Mutations in a minibinder against a Nannocystis Fis family regulatory protein

The target is a Fis family regulatory protein from Nannocystis.

Target sequence, possibly a single domain: MNDPVAPEPLQITLESFNLLAAERRLCEVALQRAGSLVGAAKLLGITRHALKRRIIKLRLDGPGARQE

Starting minibinder: SPALDRHIAHGRRVIAGPRRHIAQLERDIAALEAAGARSPRDARRLKDNKNSLNVARGILALFEAHAADHLARRRRERANGGPQ

Computed backbone of the complex, before any changes:
């Protein structure tokens, strides 16, 4: 019933128009808000496997997003 | 201000690339759907393109929000009689 992680308005702020940094930030915030890989994938509208590949590519280590 | 104007113009140029990429992904998806996913390879390509599209849309939204913030700043400057 309730949406534990949605949707305060997005608090994502970019420092620049950098595509890789934007993708990293998008994935980081989704992981932080959802607290799980499955939940983050749902927030992003992609499959769990697609998010997992991006975590590896972007070097987002550890459970949840600890990198900025 | 001239610096703010230059940043707004820069943002508009940078956003064009992601927009073109999204349009290409939309076309590729439509083509795959029209032909049907007749092989496991085509089904994987369709899924990959859909995932890429959703990420690309998220990135564009972040760029658009960043650009909109600067446009709002310029609008406030002009309303307050700031430099043109």
């Amino acid at each position: 019933m309730n949406d534990p992680v949605a949707p305060e308005p997005l608090q994502i702020t970019l420092e620049s128009f950098n595509l890789l940094a934007a993708e990293r930030r998008l994935c980081e915030v989704a992981l932080q808000r959802a607290g799980s890989l499955v939940g983050a994938a749902k927030l992003l509208g992609i499959t769990r496997h697609a998010l997992k590949r991006r975590i590896i590519k972007l070097r987002l280590d550890g459970p949840g997003a600890r990198q900025e | 201000s001239p610096a703010l104007d230059r940043h707004i113009a820069h943002g508009r140029r940078v956003i064009a690339g992601p927009r073109r990429h999204i349009a290409q992904l939309e076309r590729d998806i439509a083509a795959l759907e029209a032909a049907g996913a007749r092989s496991p390879r085509d089904a994987r390509r369709l899924k990959d393109n859909k995932n890429s599209l959703n990420v690309a849309r998220g990135i564009l939204a972040l760029f658009e929000a960043h650009a909109a913030d600067h446009l709002a700043r310029r609008r406030r400057e002009r309303a307050n009689g700031g430099p043109q």

All structures and binding effects described here come from computational prediction, not from measurement.

1. In the G58P variant, the predicted bond with the target is about as strong as in the starting design, which remains the template. Glycine 58, in the binder's second helix, only grazes target L26. Proline rests against that leucine, but binder L62 loses its own contact with it, so the gain and loss may cancel.

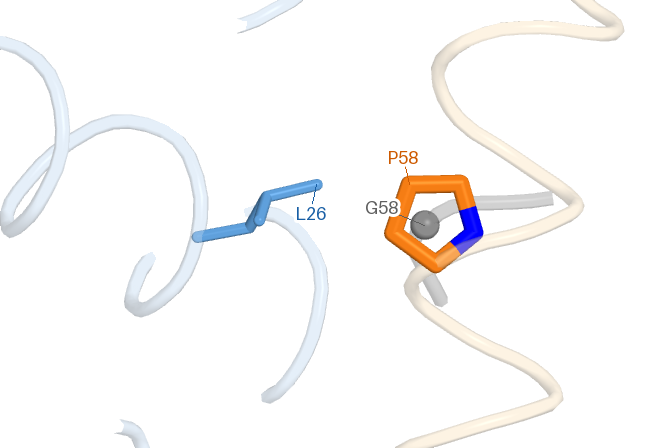
G58P beside target L26, with the old side chain in gray, the new one in orange and the target in blue. Throughout, dashed lines are the polar contacts of just the one model drawn; the text goes by what most predictions agree on, which may be fewer bonds.

2. A67L with D69R vs. the template: stronger predicted binding. In the second helix, leucine 67 lies against target F17, which alanine hardly reached, while arginine 69 brushes target T13 and L14, where aspartate had no steady contact. Elsewhere, binder S52 gains a hydrogen bond to target R54, and binder I59 meets target L19. Covering an aromatic ring with leucine is a plausible benefit, but neither mutation can be credited alone. Both enter the template.

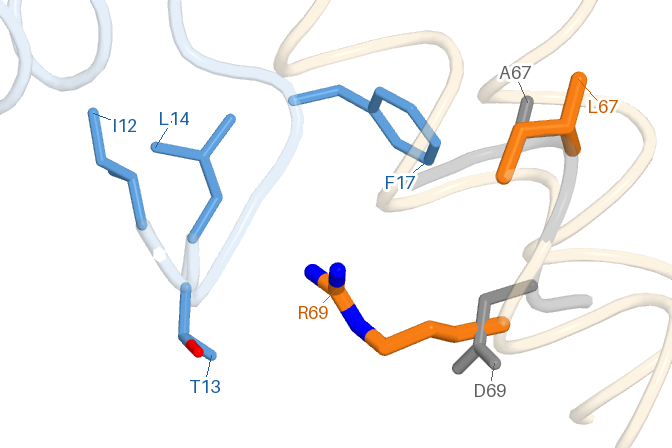
A67L and D69R with target I12, T13, L14 and F17.

3. The H66Q variant is predicted to bind about as well as the template. Histidine lies along the target loop from L14 to F17. Glutamine keeps only L14 and F17 but adds a hydrogen bond to the L14 backbone, which may make up for its smaller footprint. H66 stays.

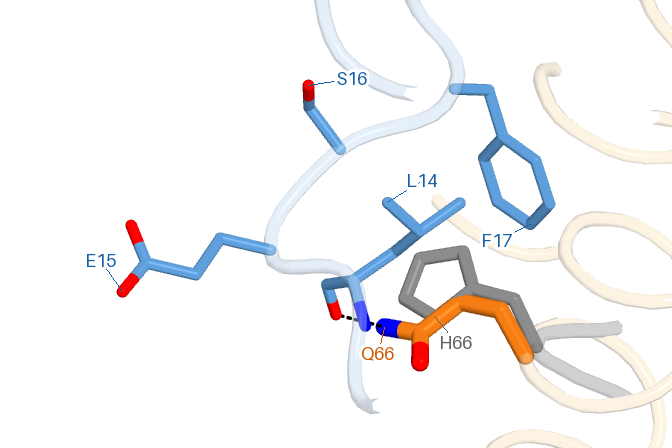
H66Q with target L14, E15, S16 and F17.

4. If P18L is made, binding is expected to be better. Proline 18, in the binder's first helix, scarcely reaches target L19, whereas leucine settles against it. Burying hydrophobic surface is a likely reason, and replacing proline may also steady the helix. The mutation is carried forward.

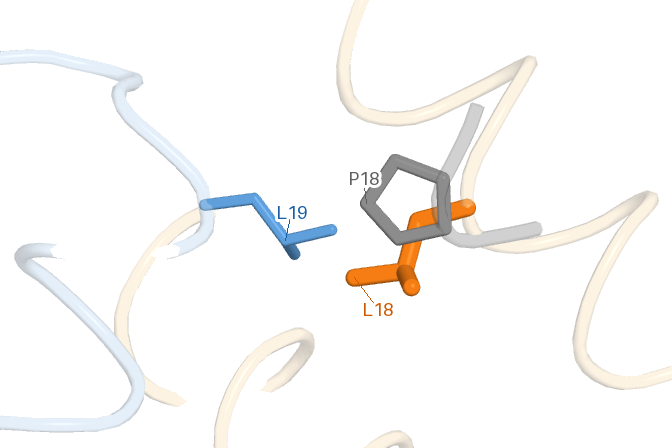
P18L with target L19.

5. In the V14M variant, modelled binding is about as strong as in the template. Valine, in the first helix, already touches target F17, and the longer methionine also reaches target L19. The extra contact brings no clear benefit, perhaps because a flexible side chain costs more to hold in place. The template keeps V14.

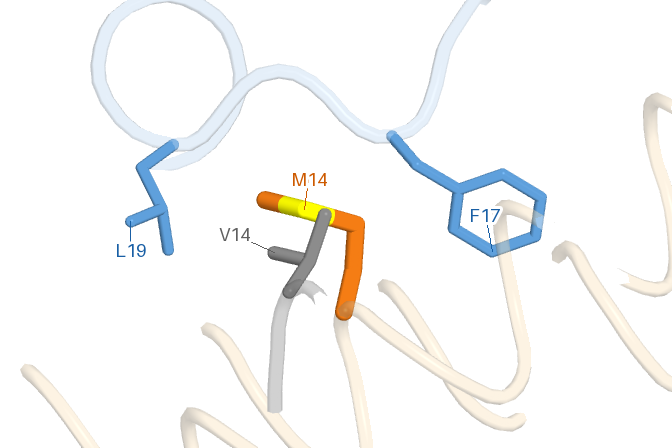
V14M with target F17 and L19.

6. G58H vs. the template: stronger in the prediction. Where glycine only skimmed target L26, histidine fits against target L26 and L44 and hydrogen bonds to the L44 backbone. Its ring seems to fill space that glycine left empty, and unlike proline in round 1, it costs no contact elsewhere. H58 joins the template.

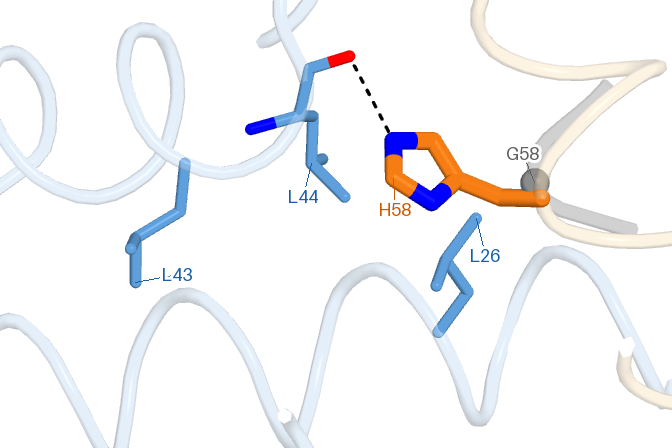
G58H with target L26, L43 and L44.

7. The L62I variant is expected to bind about as well as the template. Either isomer sits against target I12 and L14, suggesting that this hydrophobic patch tolerates a change in branching. Binder H66 and R69 gain hydrogen bonds to the backbones of target S16 and L14, respectively, while binder F63 loses touch with L14. L62 is retained.

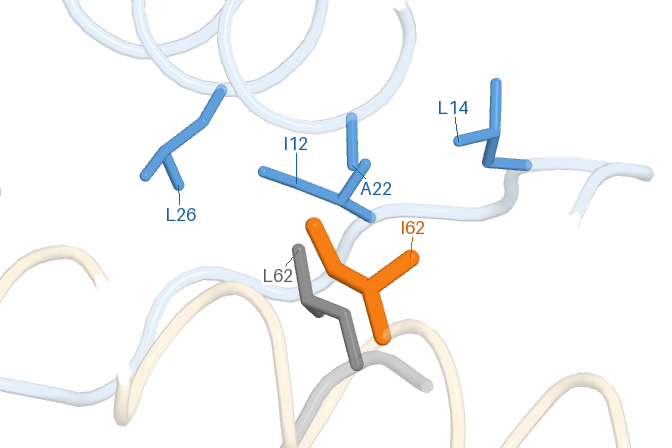
L62I with target I12, L14, A22 and L26.

8. If N54S and L67I are made, predicted binding is comparable. Binder N54 touches target G45 and hydrogen bonds to its backbone. Serine bonds to the backbones of both target L44 and G45, although binder H58 loses its bond to L44. At position 67, isoleucine covers target F17 as leucine did. Each replacement appears to preserve the main role of its position, and neither is kept.

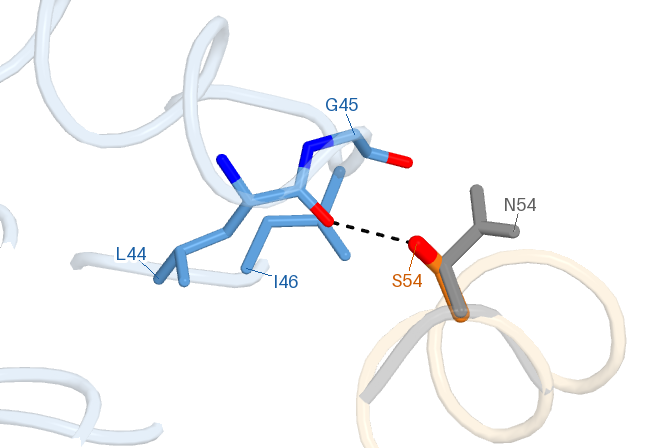
N54S with target L44, G45 and I46.

9. In the variant with N51D and L62I, the computed bond with the target is about as strong as in the template. Aspartate 51, in the second helix, retains asparagine's contacts with target I46 and A50 and its hydrogen bonds to the backbone and side chain of target T47. Isoleucine 62 again meets target I12 and L14. Binder R69 gains a salt bridge to target E15, and binder H66 bonds to the target S16 backbone. Possibly offsetting this, binder V55 parts from target E23, and binder F63 and H66 from target L14. The template is unchanged.

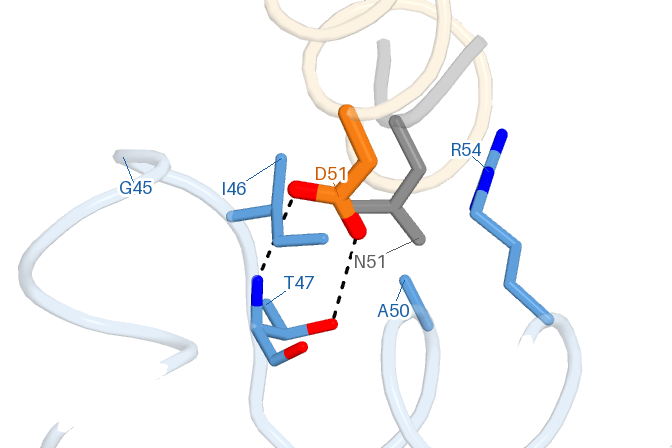
N51D with target G45, I46, T47, A50 and R54.

10. N51L with L67Y vs. the template: far weaker predicted binding. Leucine 51 has no polar group to bond with target T47 and touches only target I46. Tyrosine 67 still meets target F17, but binder K47 loses target T47, and binder H66 loses target S16. The missing hydrogen bonds are a likely cause, though the bulkier tyrosine could contribute. Both mutations are dropped.

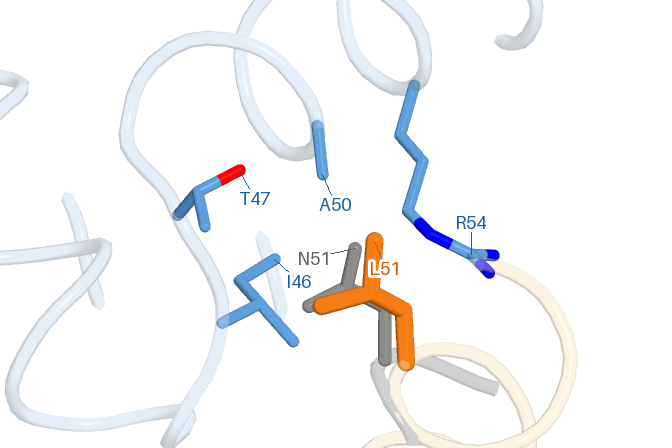
N51L with target I46, T47, A50 and R54.

11. The H58I variant is predicted to bind about as well as the template. Isoleucine keeps the contacts with target L26 and L44 but gives up the backbone hydrogen bond. This suggests that filling the space beside these leucines matters more than the bond does. H58 stays.

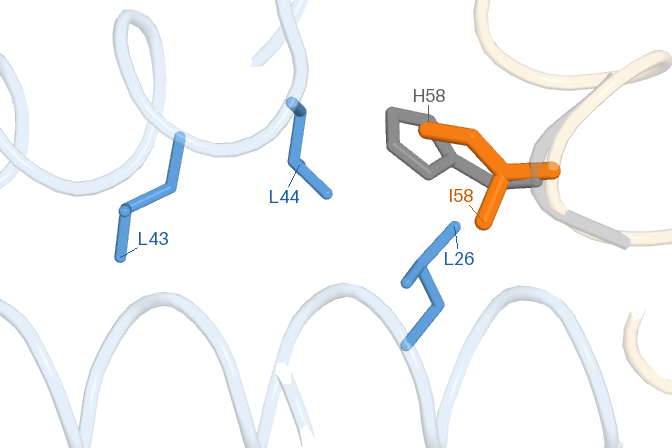
H58I with target L26, L43 and L44.

12. If H66W and R69V are made, binding is expected to be much poorer. Tryptophan keeps target L14 and F17 but loses histidine's contacts with target E15 and S16, and valine gives up arginine's light touch on target T13 and L14. Glutamine 66 lost the same loop contacts without harm, so those alone do not explain the drop. Tryptophan's bulk or the removal of a positive charge near target E15 may be responsible. Neither mutation is kept.

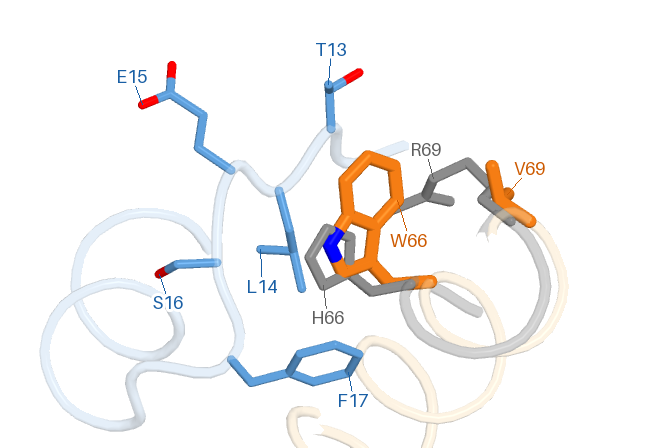
H66W and R69V with target T13, L14, E15, S16 and F17.

13. In the N54D variant, the modelled bond with the target is far weaker than in the template. Aspartate still touches target G45 but no longer hydrogen bonds to its backbone. Asparagine and serine can both donate a hydrogen bond, whereas charged aspartate cannot, so it probably leaves a negative charge facing backbone carbonyl oxygens. N54 remains.

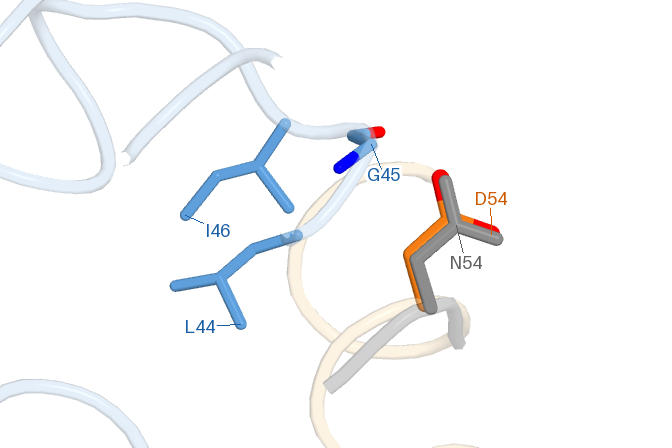
N54D with target L44, G45 and I46.

14. K47T with H58Y vs. the template: roughly equivalent in the prediction. Binder K47, in the second helix, leans on target T47, which the shorter threonine hardly reaches. Tyrosine 58 keeps target L26 and L44 and extends to target P9 and L10, but lacks histidine's backbone bond. The mutations may each be neutral or may offset one another, and neither is adopted.

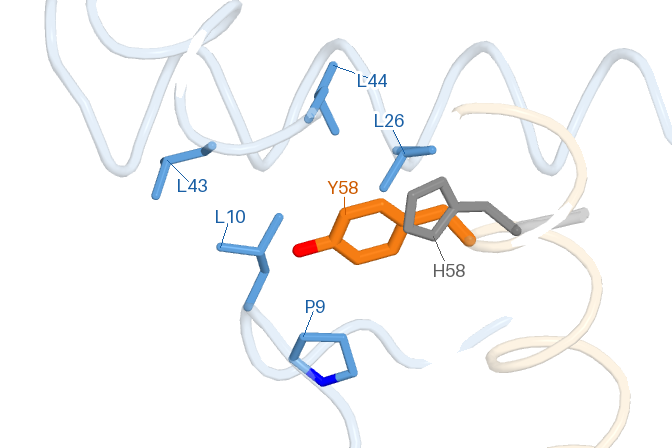
H58Y with target P9, L10, L26, L43 and L44.

15. The variant with H7A and H10Y is expected to bind about as well as the template. Both histidines sit in the first helix against target F17. Alanine 7 nearly loses that contact, while tyrosine 10 maintains it. With other binder residues also surrounding F17, H7 may be dispensable, or tyrosine may compensate. The template keeps both histidines.

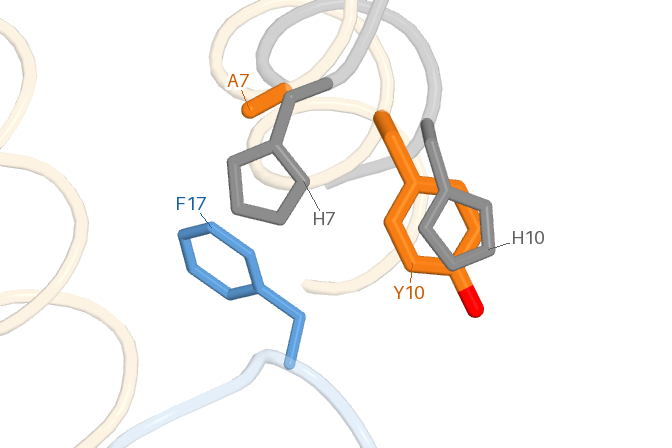
H7A and H10Y with target F17.

16. If I59Y is made, predicted binding is much poorer. Isoleucine 59, in the second helix, fits against A22 and E23 on a target helix. Tyrosine additionally reaches target L19 and L26, but binder V55 loses target E23 and R54. The ring is probably too large for this spot and pushes the neighbouring surfaces apart. I59 stays.

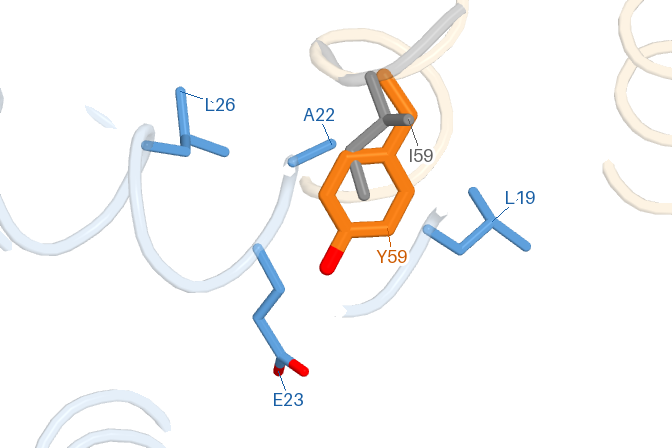
I59Y with target L19, A22, E23 and L26.

The best design of the series carries P18L, G58H, A67L and D69R. It has a confidently modelled interface and is predicted to bind far better than the starting design.

Its sequence: SPALDRHIAHGRRVIAGLRRHIAQLERDIAALEAAGARSPRDARRLKDNKNSLNVARHILALFEAHLARHLARRRRERANGGPQ

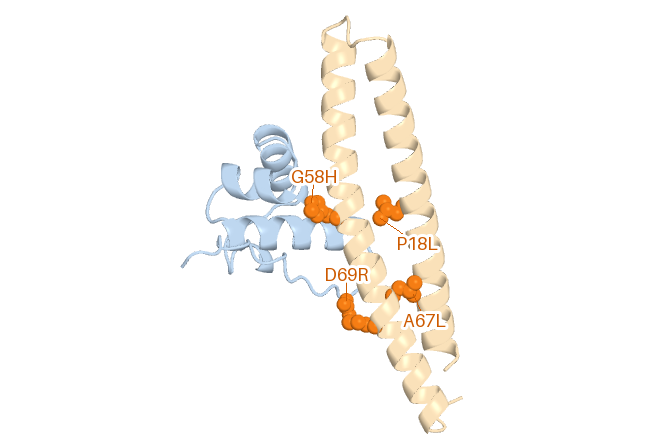
The final complex, with the target in pale blue, the binder in pale orange and the side chains that differ from the start as orange spheres.

For this target, the predictions favor covering hydrophobic residues with side chains long enough to reach them. That means leucine at binder position 18 against target L19, and a substantial side chain at 58 against target L26 and L44, where histidine and isoleucine fare alike. Binder H7, H10, V14, F63, H66 and L67 surround target F17, although L67 shows its benefit only in combination with R69. Leucine or isoleucine suits binder position 62, beside target I12 and L14, and the compact aliphatic V55 and I59 fit against the target helix bearing E23.

Along the target loop from G45 to T47, the predictions favor polar partners: a hydrogen bond donor such as asparagine or serine at binder position 54, and asparagine or aspartate at 51. They argue against aspartate at 54 and a bulky tyrosine at 59, and against the pairs N51L with L67Y and H66W with R69V. Extra contacts alone do not ensure better predicted binding, and seem most useful where they fill open space without disturbing their neighbours.